Biochemist: The target is a plasmid stabilization system protein from Clostridium thermobutyricum, and the binder is a nanobody.

Target sequence: MSIDVKFSDHAIERVKKRLGLNKKALERHIVKVVSDGVRFDELKGKLKQYATSLYYRKNIYPKIIVYNRFIYLFDDENVLITICYVPSELIKSADQQQKYKIKKVV

Starting nanobody: DVQLVESGGGVVQPGGSLRLSCVASGYTVSSLFIGWYRQAPGKEREKVAHIAFNGGTGYADSAKGRFTISRDESKNTVYLQMNSLRPEDTAAYYCRASTPTSFVLYWGQGTLVTVSS

Predicted complex (target, then binder):
């Protein structure tokens, strides 16, 4: 694992409730999120605007990744603090951006 | 790559003040999440303060009311103003940056602060 990501108790609880993953499964899952997720600088359109608003509203989440209709919020120490659903009006955009990100071009 | 250089450390008497600087290069400072950390001899490194890219700030309990973090975009620099210094503030002080786009943490080399009579 090429990154060192830690988890807050709140994030562990949210992930269990919303994704059905225990901490061990979350540790494996987060590698995929970091590898395959759409990073903040890769986001486009209204999804980018929404993610930008989370920075201003929360003030403490310097890293945002969107992966499979969830938004993963990390602090400045690479701790996963929480996850949020992508708003329903942005799901189509999120799906399209996810497909583009994981598409491999040789 | 982000590079950070701290300065402004020195020896000061209790009750005194120091202003630390963290000059960033390779990235615009307003796009960085920057924190100040300190490490006293024999202790673990601890957070002191942070400033988010939107200018929002936060402080550890040990710093609240005495330290102020601020940013000067024209100099690509973050400051830590430390007032009412105490001997227990003696430590090496480091700035650290993170970006919204990677999980790499960027550290400065540190600047030494000694508070003694």
């Amino acid at each position: 694992m090429s990154i060192d990501v830690k988890f807050s108790d709140h994030a562990i609880e949210r992930v269990k409730k919303r994704l059905g993953l225990n901490k061990k499964a979350l540790e494996r899952h987060i590698v995929k999120v970091v590898s395959d997720g759409v990073r903040f600088d890769e986001l486009k359109g209204k999804l980018k605007q929404y993610a930008t608003s989370l920075y201003y509203r929360k003030n403490i989440y310097p890293k945002i990744i969107v992966y499979n209709r969830f938004i993963y919020l990390f602090d400045d120490e690479n701790v996963l603090i929480t996850i949020c659903y992508v708003p329903s009006e942005l799901i189509k955009s999120a799906d399209q951006q996810q497909k583009y990100k994981i598409k491999k071009v040789v | 790559d982000v590079q950070l250089v701290e300065s402004g450390g020195g020896v000061v008497q209790p009750g005194g003040s120091l202003r630390l600087s963290c000059v960033a290069s390779g990235y615009t400072v307003s796009s960085l999440f920057i924190g100040w950390y300190r490490q006293a001899p024999g202790k673990e490194r601890e957070k002191v303060a942070h400033i988010a890219f939107n200018g929002g700030t936060g402080y550890a309990d040990s710093a609240k009311g005495r330290f102020t973090i601020s940013r000067d975009e024209s100099k690509n620099t973050v400051y830590l103003q430390m007032n009412s210094l105490r001997p227990e503030d003696t430590a090496a002080y480091y700035c650290r940056a993170s970006t919204p786009t990677s999980f790499v943490l960027y550290w400065g080399q540190g600047t030494l602060v000694t508070v003694s009579s």

Where is the site?

Structural biologist: It spans target helices (V34, F40, D41, Y55, Y56), strands (K63, I65, F74, N78) and loops (V5, R39, N59, P62, D76, E77). Numbering runs sequentially along each chain, without an antibody scheme. All structures and binding outcomes here are computed, and none is measured. Each round is compared with the parent, the best design so far.

Biochemist: We begin with S98K, in CDR3. What happens?

Structural biologist: S98 only grazes the target's K63 and D76. Lysine brings a predicted loss, so the parent stays. The variant has no reliable docked position; a long, positive side chain may be unwelcome beside K63.

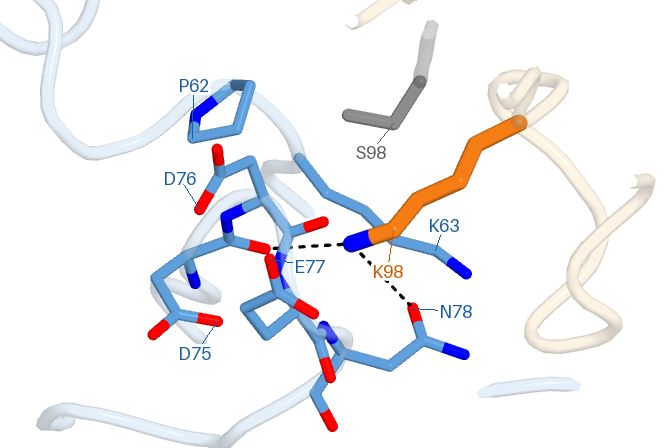
S98K near target K63 and D76, with the old side chain gray, the new one orange and target residues blue. Here and below, any dashes link polar atoms that lie close in one sampled model; the text goes by what most predictions agree on, which may be fewer bonds.

Biochemist: And P100G/S102N/F103L, also in CDR3?

Structural biologist: P100 brushes target P62 and K63, and S102 brushes R39 and K63. F103 nestles among V5, V34, K63, I65, F74 and N78, its backbone hydrogen-bonding to N78. The variant is predicted to bind worse and cannot be placed confidently. A looser loop or a smaller side chain at 103 could be responsible.

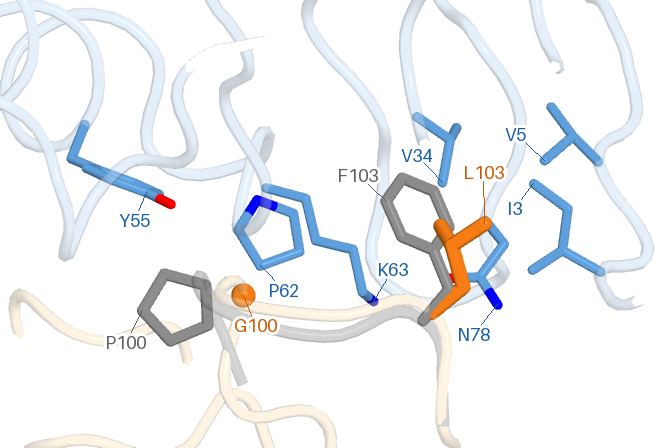
F103L and P100G, laid onto the parent's pose, near target V34, P62 and K63.

Biochemist: What about S98T/P100N/T101N?

Structural biologist: Positions 98 and 100 make light contacts, while T101 rests against target D41 and hydrogen-bonds to R39 through its backbone. Together they give a predicted gain and become the parent. T98 lies against target K63 and D76, hydrogen-bonding to K63, as the binder's S102 backbone now does too. N101 hydrogen-bonds to D41, and N100 touches lightly. The added polar contacts plausibly help, though no substitution can be credited alone.

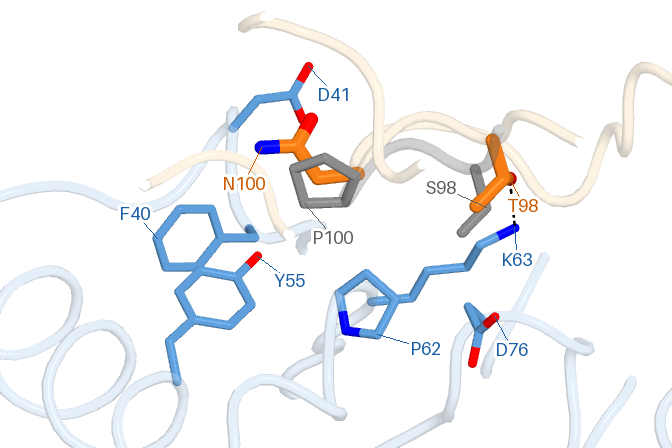
P100N and S98T near target F40, P62, K63 and D76.

Biochemist: Suppose N101T puts the threonine back?

Structural biologist: N101 has that hydrogen bond to target D41. Predicted binding is essentially unchanged, and we keep asparagine. Threonine recovers its earlier contacts with R39 and D41, suggesting the previous gain comes mainly from positions 98 and 100.

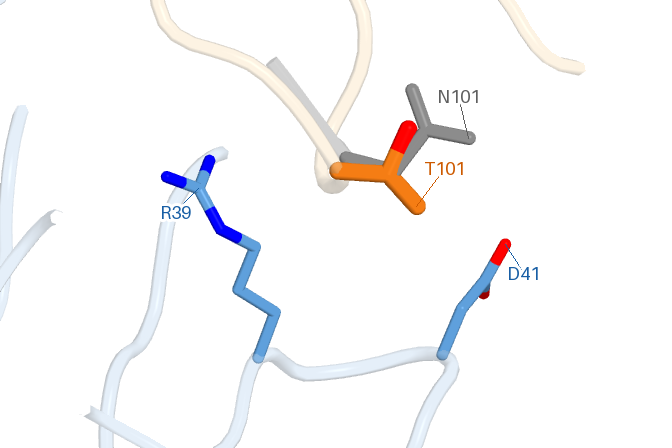
N101T beside target R39 and D41.

Biochemist: What does G56N do in CDR2?

Structural biologist: The binder's G56 hardly reaches target N59. Asparagine is predicted to bind better and is carried forward. It settles against N59, probably supplying surface that glycine lacks.

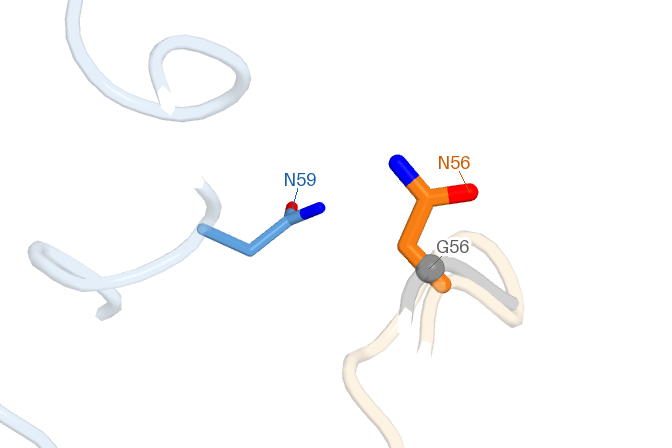
G56N beside target N59.

Biochemist: How does F103W fare?

Structural biologist: F103 occupies the largely hydrophobic patch around target V34, I65 and F74. The result is a predicted loss. Tryptophan reaches I3 in place of V5, and the binder's R96 gains a salt bridge to E77, but its N101 loses the hydrogen bond to D41. The bigger ring may shift the loop.

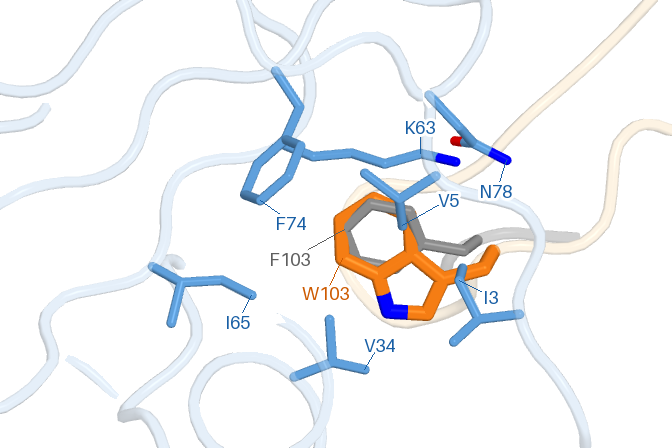
F103W among target I3, V5, V34, I65 and F74.

Biochemist: And next door, V104P?

Structural biologist: V104 merely skims target K63, yet the predicted loss is large. Proline makes no lasting contact, and the binder's framework Y37 no longer rests against E77. Proline restricts the backbone and removes its amide hydrogen, which may distort the stretch holding F103.

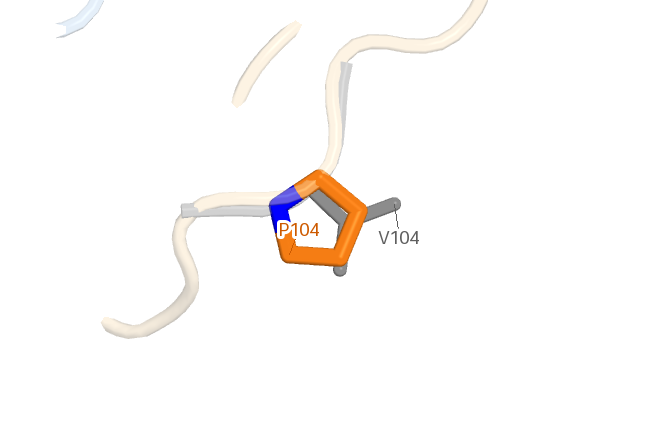
V104P, with no target residue close enough to draw.

Biochemist: What comes of N56Y?

Structural biologist: The binder's N56 leans on target N59. With tyrosine, the prediction stays about level, so asparagine remains. The ring meets the same residue, and its extra bulk apparently adds nothing.

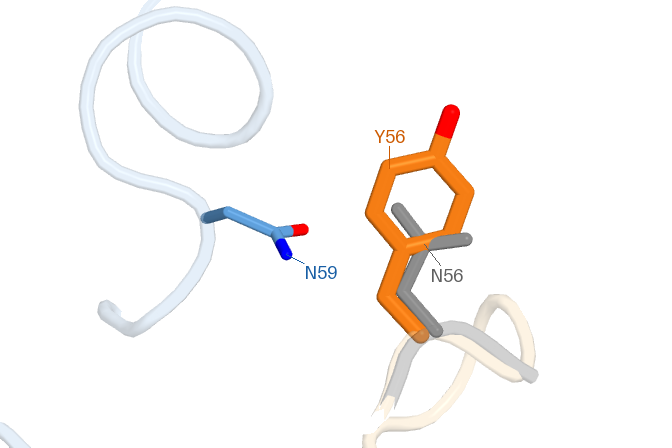
N56Y beside target N59.

Biochemist: How about F33L/F53D, in CDR1 and CDR2?

Structural biologist: F33 sits against target P62 and D76. F53 contacts Y55 and P62, with a backbone hydrogen bond to Y55. This pair is predicted to bind better, making a new parent. L33 keeps the same partners, and D53 hydrogen-bonds to Y55. Elsewhere, binder K47 meets E77, N54 meets Y55 and N100 hydrogen-bonds to the P62 backbone, while F103 leaves K63. Smaller side chains may let the loops settle closer, but their separate effects are unknown.

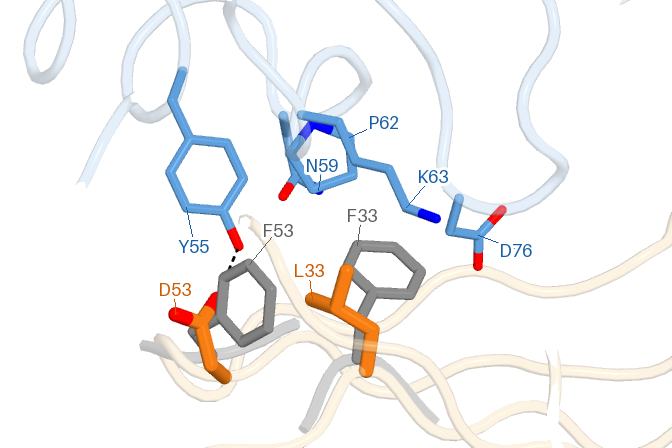
F33L and F53D near target Y55, P62 and D76.

Biochemist: Back in CDR3, what of T99P/S102T/F103Y?

Structural biologist: T99 grazes target K63, S102 hydrogen-bonds to it through the backbone, and F103 fills the hydrophobic patch. The variant is predicted to bind far worse, with no dependable placement. Proline could bend the loop, or tyrosine's hydroxyl could suit the patch poorly.

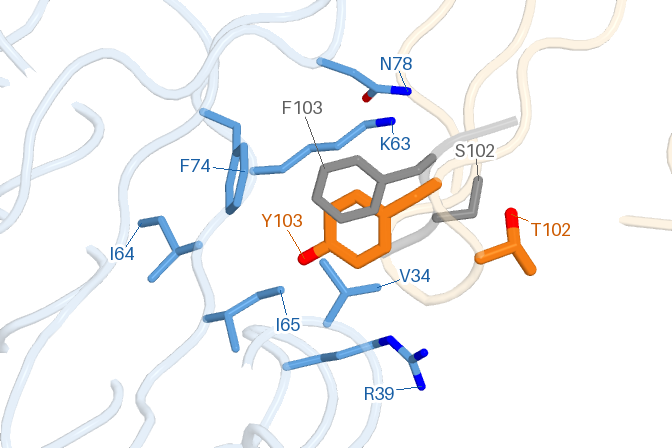
F103Y and S102T near target V34, K63, I65 and F74.

Biochemist: And D53S/N100A/N101F?

Structural biologist: D53 hydrogen-bonds to target Y55, N100 to the P62 backbone, and N101 to R39 and D41. A large predicted loss follows. S53 still bonds to Y55, but A100 forfeits the bond to P62. F101 lies against R39 and D41, keeping only the backbone bond to R39, and binder K47 loses E77. The missing hydrogen bonds are a plausible cause.

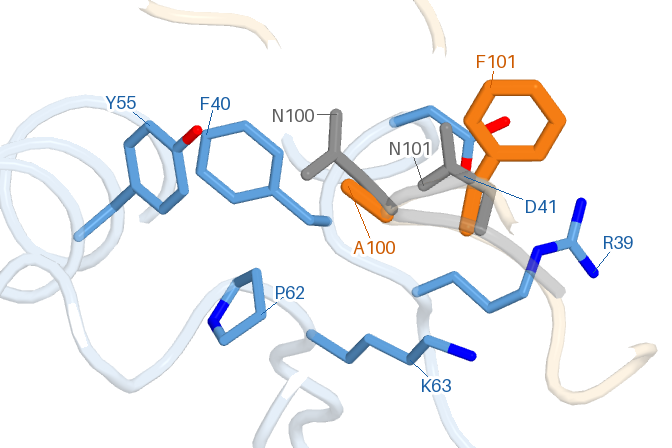
N101F and N100A near target R39, D41 and P62.

Biochemist: What happens with A52V/N101D/L105P?

Structural biologist: A52 just reaches target Y55, N101 bonds to R39 and D41, and L105 brushes K63, D76 and N78. This variant is predicted to bind much worse, and its docking is uncertain. Aspartate may repel D41, or proline may strain CDR3; valine cannot be excluded either.

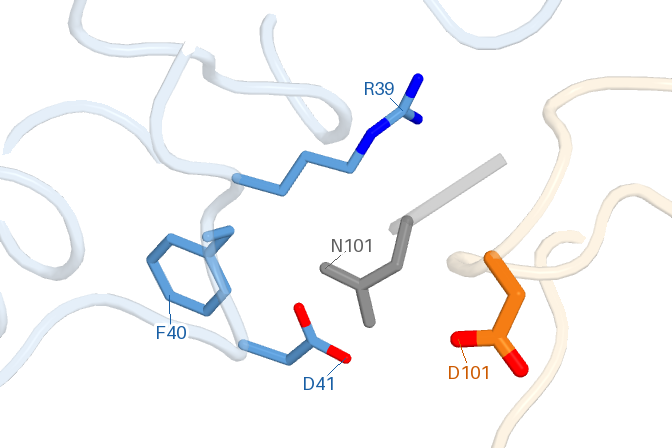
N101D, laid onto the parent's pose, near target R39, F40 and D41.

Biochemist: What about F103K by itself?

Structural biologist: F103 is surrounded by target I3, V5, V34, I65, F74 and N78. Lysine causes a large predicted loss, and no trustworthy complex emerges. Burying a charge among those greasy side chains is probably costly.

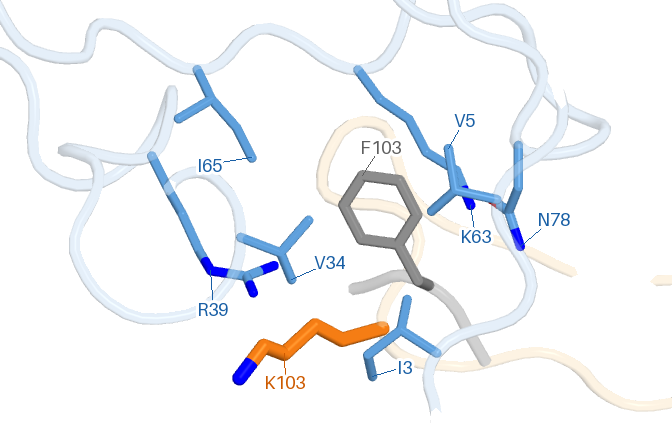
F103K, laid onto the parent's pose, near target I3, V5, V34 and I65.

Biochemist: And S102T alone?

Structural biologist: S102 hydrogen-bonds to target K63 through its backbone. Predicted binding hardly moves, and serine stays. Threonine keeps that bond, which points to T99P, F103Y or both as the trouble in the earlier triple substitution.

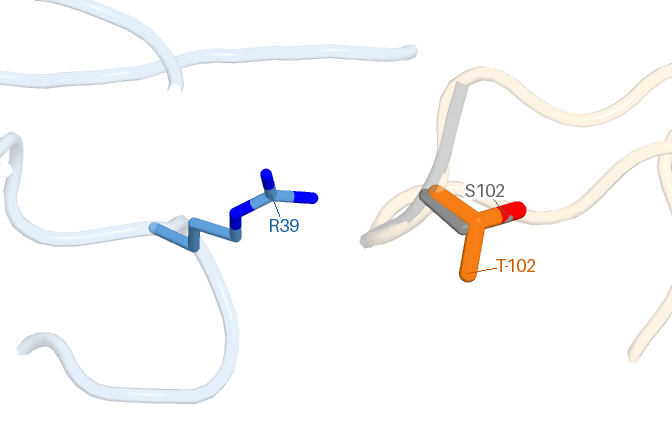
S102T near target R39.

Biochemist: What does A52N do?

Structural biologist: A52 has only slight contact with target Y55. Here we get a predicted gain, and the parent takes asparagine. N52 hydrogen-bonds to the target's N59 backbone, and binder L33 picks up K63. The amide likely supplies a bond that alanine's methyl cannot.

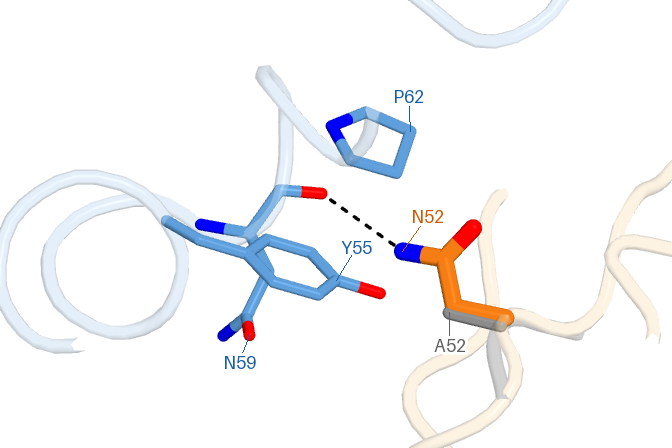
A52N near target Y55, N59 and P62.

Biochemist: And L105K?

Structural biologist: L105 lightly touches target K63, D76 and N78. The variant is predicted to bind about as well, so leucine stays. Lysine rests against E77 without forming a salt bridge, perhaps explaining why the charge adds little.

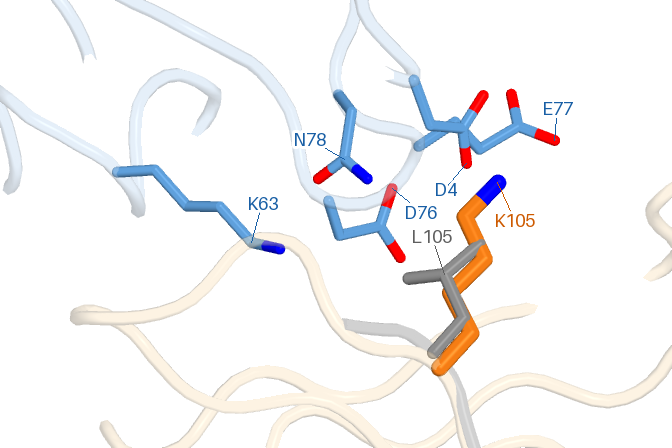
L105K near target D76, E77 and N78.

Biochemist: Which design is best overall?

Structural biologist: The one carrying F33L/A52N/F53D/G56N/S98T/P100N/T101N. It is predicted to bind far better than the start, with a confidently modelled interface.

Final nanobody: DVQLVESGGGVVQPGGSLRLSCVASGYTVSSLLIGWYRQAPGKEREKVAHINDNGNTGYADSAKGRFTISRDESKNTVYLQMNSLRPEDTAAYYCRATTNNSFVLYWGQGTLVTVSS

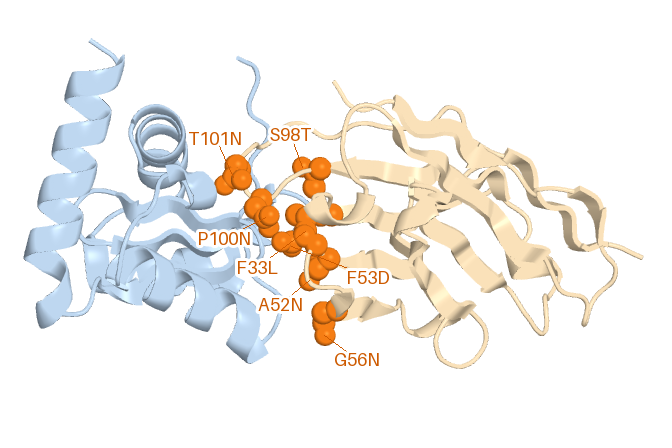
The final complex, with the target pale blue, the binder pale orange and side chains that differ from the start as orange spheres.

Biochemist: So what does this target want from a binder?

Structural biologist: The predictions favor phenylalanine at binder position 103, against target V5, V34, I65 and F74. Around it they favor compact polar residues: T98 bonding to K63, N100 to the P62 backbone, asparagine or threonine at 101 beside D41, and serine or threonine at 102.

In CDR2 they favor N52 bonding to the target's N59 backbone, and asparagine or tyrosine at 56 against N59. L33 and D53 are favored as a pair. Binder Y37, K47 and R96 engage the acidic D76 and E77, and binder N54 engages Y56 and N59, though none of these is varied.

The predictions argue against lysine at 98, lysine or tryptophan at 103, and proline at 104. Prolines at 99 and 105, leucine or tyrosine at 103, and aspartate or phenylalanine at 101 are suspect too, but appear only alongside other substitutions.